# Nanobody variants against the Wilnyevirus minor tail protein

The target is the minor tail protein of Wilnyevirus, or possibly one domain of it: MSWQVELTKSLDEEGIVAYDVLDSTGHSLRVDVGTRQAIEIYRRGSAIGFSILEWDETGGLISEEHHTSIGLGEPTPVTIPLLVDITTSIYSEYE

The starting nanobody, numbered sequentially rather than by an antibody scheme: QVQLVESGGGSVQAGGSLRLSCVASGDLSNVLLYGWFRQAPGKEREGVAALFLSLGHTYYADSVKGRFTVSLDNAKNTVYLQMNSLKPEDTALYYCAALVRELSSSGRYVYETYWGQGTQVTVSA

This is the structural model for those sequences.
Amino acid sequence: MSWQVELTKSLDEEGIVAYDVLDSTGHSLRVDVGTRQAIEIYRRGSAIGFSILEWDETGGLISEEHHTSIGLGEPTPVTIPLLVDITTSIYSEYE
Amino acid sequence: QVQLVESGGGSVQAGGSLRLSCVASGDLSNVLLYGWFRQAPGKEREGVAALFLSLGHTYYADSVKGRFTVSLDNAKNTVYLQMNSLKPEDTALYYCAALVRELSSSGRYVYETYWGQGTQVTVSA
């Protein structure tokens, strides 16, 4: 089971909806926040990155800002709760 | 800044026990979690156990549940990994890690990971 599936399940238990985004670089997770923003959660090597995406009212991407990254290796049951905590901390900034 | 120094590694026969120690120093007021990770030759580093400080929750990799215990002595700023019923598959370089959550000047949280140097554990059949 991939870390994206495990994190999605754990976030759902916290009341946070995450969905898959697949592109040429692989899977990432996205969590919608605010009016036209999202947290994007992605793996890059042995790190997990968190970025904030923002769109204008027509749906054009206007910014992609790095928020933080965690270099703890492949996410496992040991590190999934940490990713949940980081996600909820970022999520609360937009409430 | 956080510094972490592991000790307690060594060689042991299968079925034996070892206790790893990790002494933390520096600014520990914002540590979110201490964790134990391991890396065997040719493999990626993997999480073994973690202690989340705010609620005292512990987490274990499935491969070590019931055999390993993580704990913290706050008075000594020392994280322990008690390893029982050791198997050859537990052979690895074991690292202590600390995750620090800091509030930046912009009012957003920044997350920093600090690693120890590692201590070798070798389990012979």

All structures and binding effects here are computed, and would need experiments to confirm them.

Variant 1. L32->I + Y111->F: a worse binder, by prediction. In the starting design, CDR1's L32 rests against target D85, while CDR3's Y111 lies across target T68, I70 and I86 and hydrogen-bonds to S89. Phenylalanine lacks the hydroxyl for that bond, but the variant cannot be placed reliably on the target, and neither mutation can be singled out. The starting design remains the current lead.

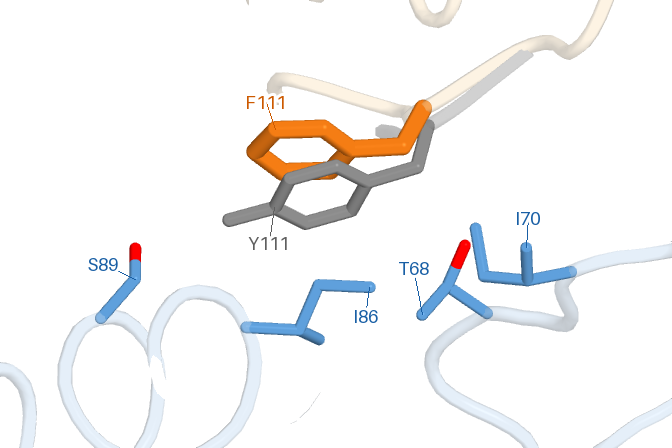
Y111->F laid onto the earlier pose near T68, I70, I86 and S89, with the old side chain gray, the new one orange and target residues blue. Dashes in these pictures mark polar contacts in a single prediction; the description keeps to bonds found in a majority of the models.

Variant 2. The model says A50->L + F52->Y, both in CDR2, strengthens the interface. Leucine reaches target V78, which alanine only grazed, and T79. Residue 52 leaves target D85 to lie against L82 and hydrogen-bond to its backbone, something a phenylalanine side chain cannot do. Binder L33 also meets L82, though R101 loses its salt bridge to target D85. Both mutations enter the current lead.

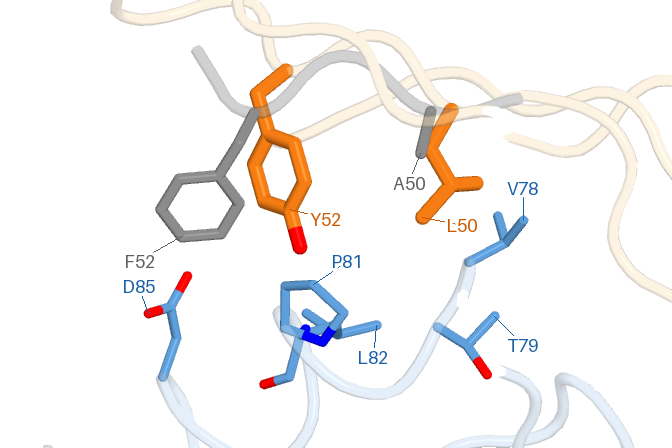
F52->Y and A50->L beside target V78, T79, P81, L82 and D85.

Variant 3. With Y59->W + L99->Q, predicted affinity falls sharply. In the lead, CDR2's Y59 leans on target P81, and CDR3's L99 touches the hydrophobic I70 and L82. No reliable pose emerges for the variant. A bulkier ring or a polar amide in that greasy patch could be responsible, and the pair is dropped.

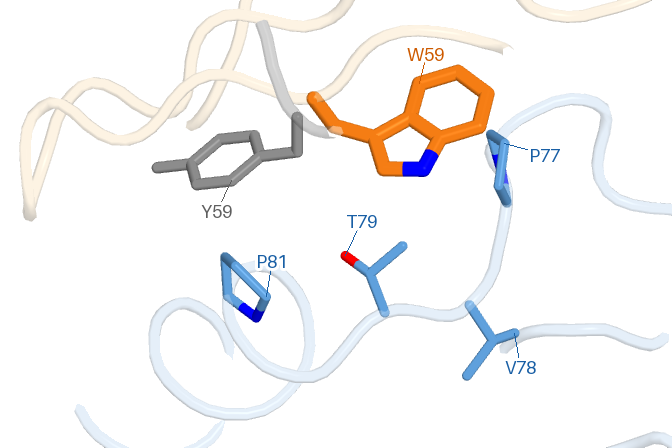
Y59->W near target P77, V78, T79 and P81.

Variant 4. Y109->H weakens modelled affinity. This CDR3 tyrosine only brushes target H67, T68 and S89, and histidine is similarly distant from H67 and E93. Such faint contacts do not explain the loss. The lead keeps its tyrosine.

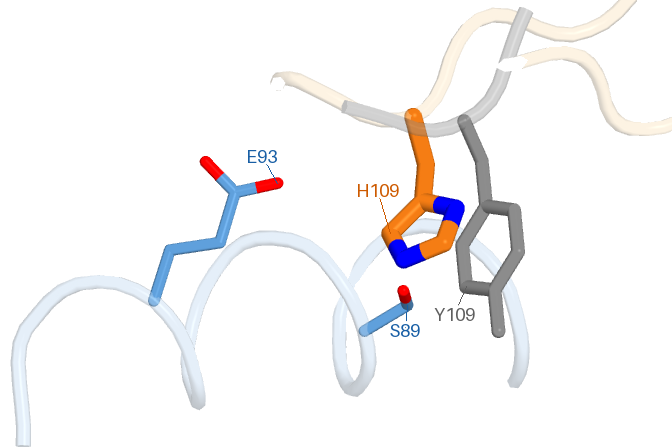
Y109->H near target S89 and E93.

Variant 5. For L99->V, the computed effect on binding is favorable. The shorter, branched side chain keeps target I70 and trades L82 for L72. The position stays hydrophobic, so the gain may reflect a better fit in this nonpolar patch. V99 joins the current lead.

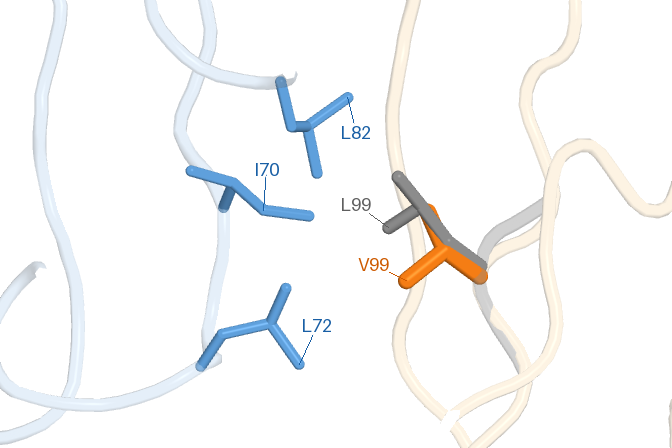
L99->V among target I70, L72 and L82.

Variant 6. Introduced into CDR3, V100->T + T113->L improves predicted affinity. Residue 100 has no lasting target contact in either form. At 113, a hydrogen bond to the backbone of target G71 gives way to leucine packing along I70, G71 and L72, a plausible source of the gain, though untested alone. Binder V99 shifts from L72 back to L82, and R101 regains its salt bridge to D85. Both mutations are carried forward.

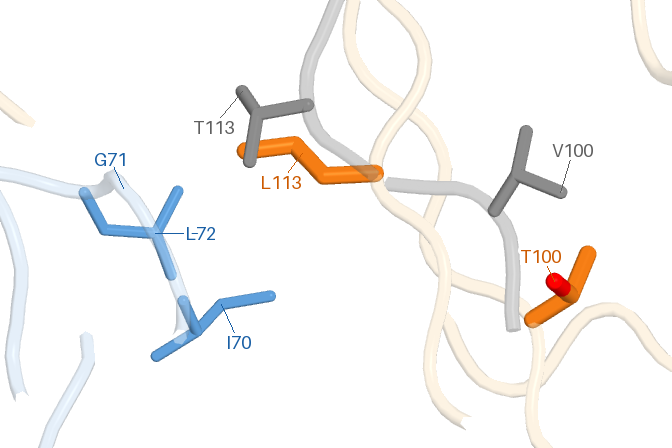
T113->L and V100->T, with target I70, G71 and L72.

Variant 7. L32->I + G107->D: essentially no change in predicted binding. Isoleucine loosens the CDR1 contact with target D85, and CDR3's residue 107 only skims target E93 as either glycine or aspartate. The lead stays as it is. Tolerance of I32 here points suspicion at Y111->F in variant 1, although the backgrounds differ.

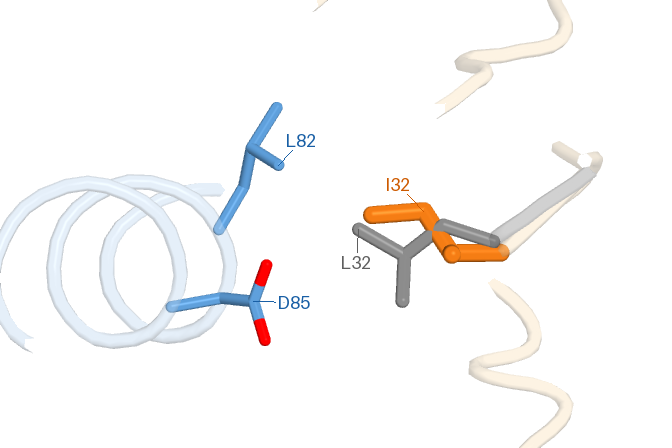
L32->I near target L82 and D85.

Variant 8. The model says R101->H greatly weakens the interface. This CDR3 arginine forms a salt bridge with D85 on the target's helix. Histidine, shorter and mostly uncharged, merely grazes S89. Binder Y109 also lets go of target E93, and Y111 loses its hydrogen bond to S89, so arginine may help seat the whole loop. R101 stays.

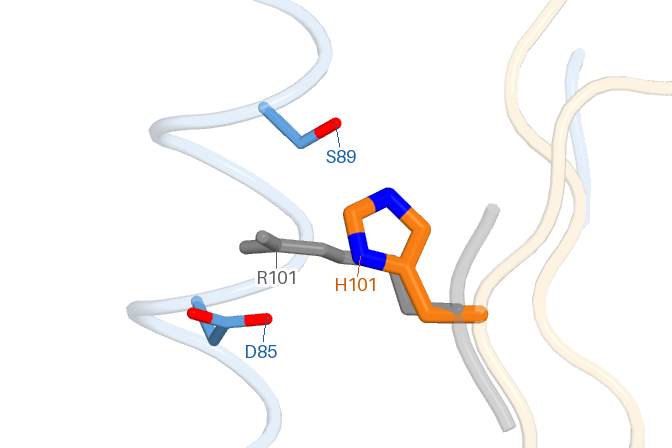
R101->H beside target D85 and S89.

Variant 9. L50->A restores the original residue, and predicted affinity rises. Alanine gives up most of the contact with target V78, but binder Y52 gains a hydrogen bond to the V78 backbone and Y111 settles against target T68. The smaller side chain may leave Y52 more room, which suggests that the tyrosine drove the gain in variant 2. This becomes the current lead.

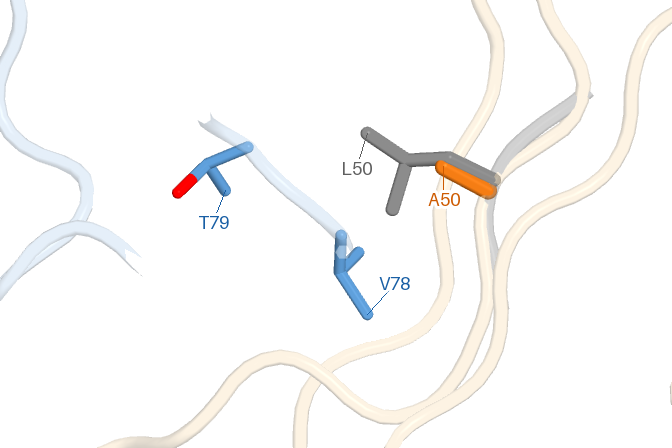
L50->A next to target V78 and T79.

Variant 10. Y111->D severely weakens modelled affinity. The lead's tyrosine spans target T68, L82, D85, I86 and S89, hydrogen-bonding to D85 and S89. Aspartate retains only I86, and binder L32, R108 and Y109 lose contacts too. Removing a broad ring and placing a negative charge near target D85 probably both hurt. Y111 is retained.

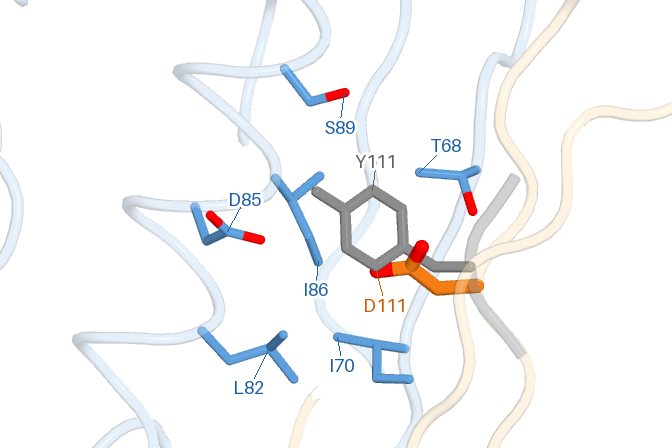
Y111->D amid target T68, I70, L82, D85, I86 and S89.

Variant 11. Tried on the present lead, Y109->H has a computed effect close to nil. Histidine keeps the packing on target S89 and hydrogen-bonds to it, while binder Y111 loses its own bond there. The backbone link to target E93 goes, and binder R108 switches its salt bridge from E65 to E93. These exchanges may cancel, and variant 4 shows that the outcome depends on background. The lead is unchanged.

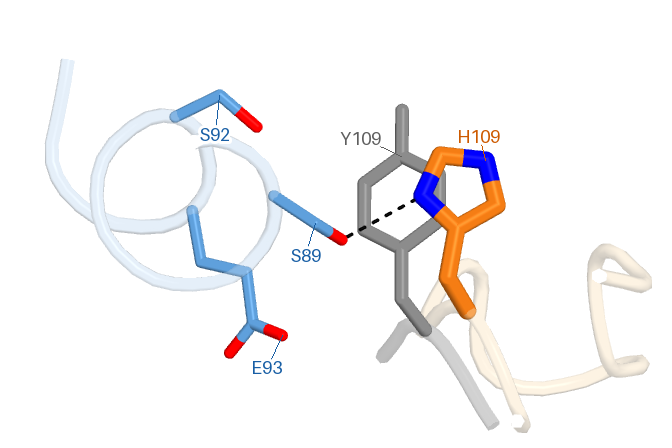
Y109->H with target S89, S92 and E93.

Variant 12. With R101->H + L113->N, predicted affinity is compromised. Histidine again forfeits the salt bridge to target D85. Asparagine hydrogen-bonds to the G71 backbone and still touches L72, but loses I70. Since R101->H alone was costly in an earlier lead, the drop says little about asparagine. Neither is kept.

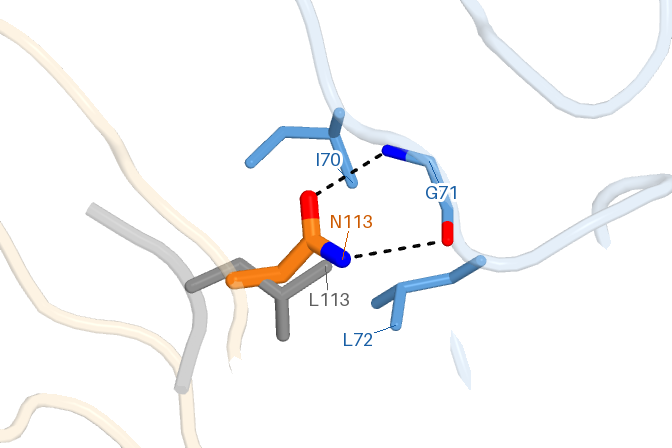
L113->N along target I70, G71 and L72.

Variant 13. Y52->V + R108->Y: a far worse binder in the model. Valine loses the tyrosine's hold on target P81 and L82 and its hydrogen bonds to the V78 and L82 backbone. In CDR3, the new tyrosine touches target H67 and E93 but lacks arginine's salt bridge to E65 and hydrogen bond to H67. Either loss could matter, and the lead keeps both residues.

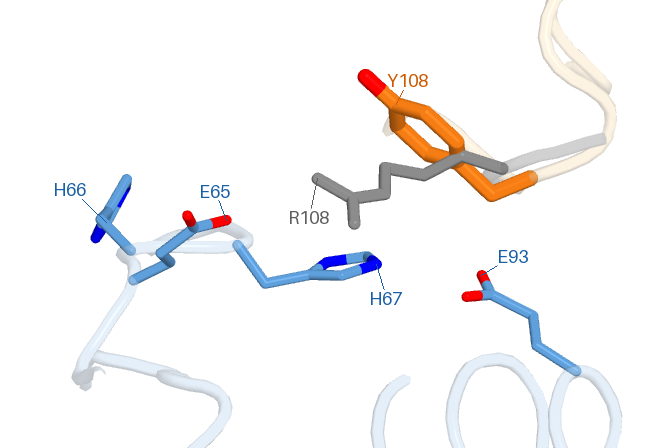
R108->Y near target E65, H66, H67 and E93.

Variant 14. The model says L33->R + R101->Y badly weakens the interface. The pair puts a charge where CDR1 meets the hydrophobic target L82 and removes the charge that pairs with target D85. Both look like poor matches, but without a dependable pose the explanation stays tentative. The pair is discarded.

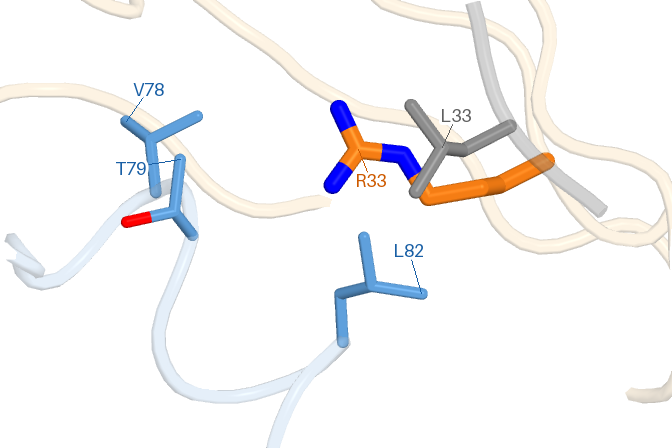
L33->R near target V78, T79 and L82.

Variant 15. After L33->F + S104->D, predicted affinity holds about steady. Phenylalanine leaves target L82 and only brushes V78, while binder Y111 loses T68 and L82. CDR3's residue 104 makes no persistent target contact before or after. The contacts do not show why these losses cost so little, and the lead stands.

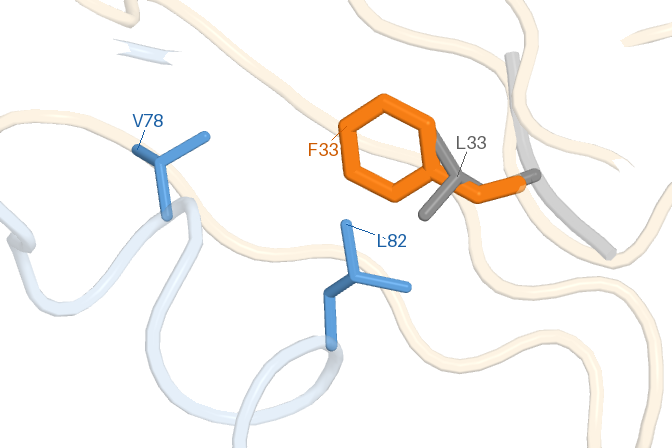
L33->F near target V78 and L82.

Variant 16. Y109->F leaves modelled affinity roughly as is. The ring still rests on target S89, although the backbone hydrogen bond to E93 is gone. The hydroxyl therefore seems dispensable here, in line with this lead's tolerance of histidine. The mutation is not adopted.

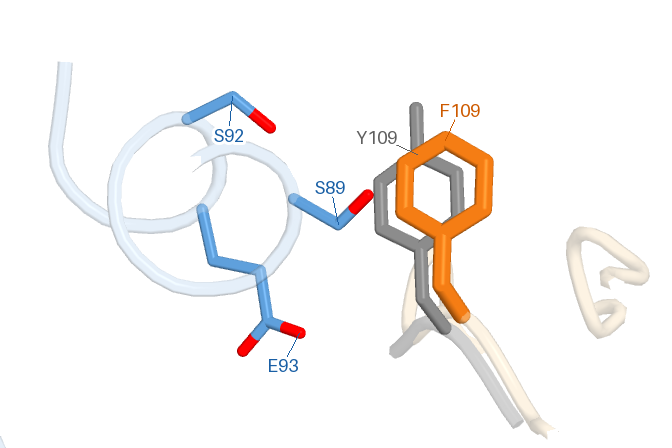
Y109->F with target S89, S92 and E93.

Variant 17. For Y59->K, the computed effect is about neutral. Lysine lies against target P81 as tyrosine did, probably through its hydrocarbon stem, and binder R108 gains a salt bridge to target E93. An aromatic ring appears unnecessary at 59, but the lead does not change.

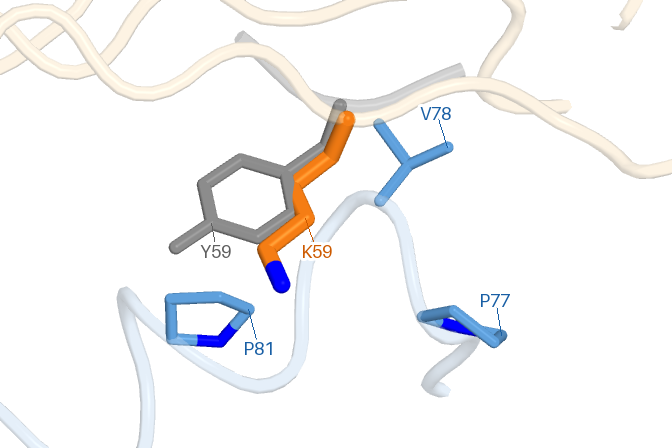
Y59->K beside target P77, V78 and P81.

Variant 18. Introduced together, Y52->L + Y109->I lowers predicted affinity. Leucine only grazes target P81 and cannot make tyrosine's hydrogen bonds to the target backbone, while isoleucine sits loosely near H67, S89 and E93. As in variant 13, binder L33 loses L82 and Y111 loses T68 and S89. That echo implicates residue 52 without isolating it, and neither mutation is kept.

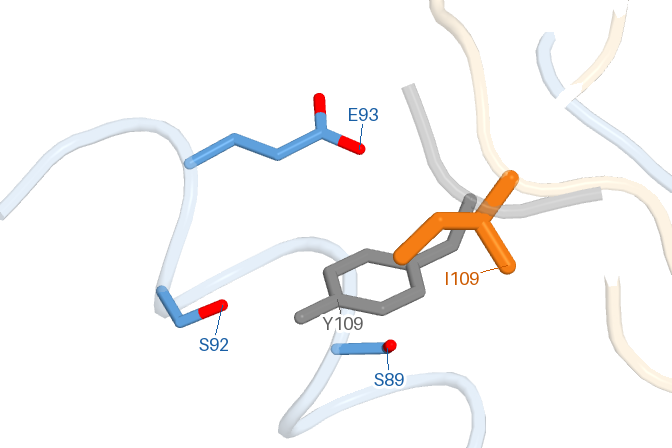
Y109->I near target S89, S92 and E93.

The best design overall is variant 9, which differs from the start by F52->Y + L99->V + V100->T + T113->L. It is predicted to bind far better, with a confidently modelled interface.

Its sequence: QVQLVESGGGSVQAGGSLRLSCVASGDLSNVLLYGWFRQAPGKEREGVAALYLSLGHTYYADSVKGRFTVSLDNAKNTVYLQMNSLKPEDTALYYCAAVTRELSSSGRYVYELYWGQGTQVTVSA

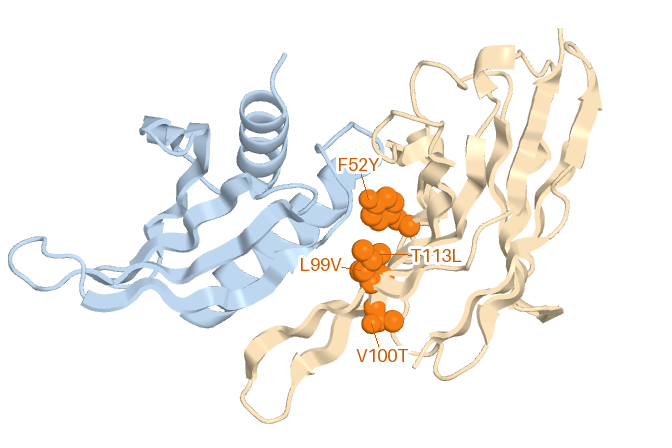
The final complex, with the target pale blue, the binder pale orange and side chains that differ from the start as orange spheres.

What does this target want? Along its helix, the predictions favor tyrosine at binder 111, covering L82 to S89 with both ring and hydroxyl, and arginine at 101, opposite D85. They also favor tyrosine at 52 to reach the backbone of V78 and L82, with a small alanine nearby at 50.

Around target I70, L72 and L82, the predictions favor hydrophobic side chains: valine at binder 99 and probably leucine at 113, supported by framework F37 and W115. Binder R108 and E44 pair with target E65 and R43, though neither is tested alone. There is more freedom at binder 59, where lysine serves, and at 109, where other rings are tolerated in the final background.

The clearest things to avoid, by these predictions, are aspartate at 111 and histidine at 101. Aliphatic replacements at 52, glutamine at 99 and arginine at 33 also look risky, although each appears only alongside another mutation.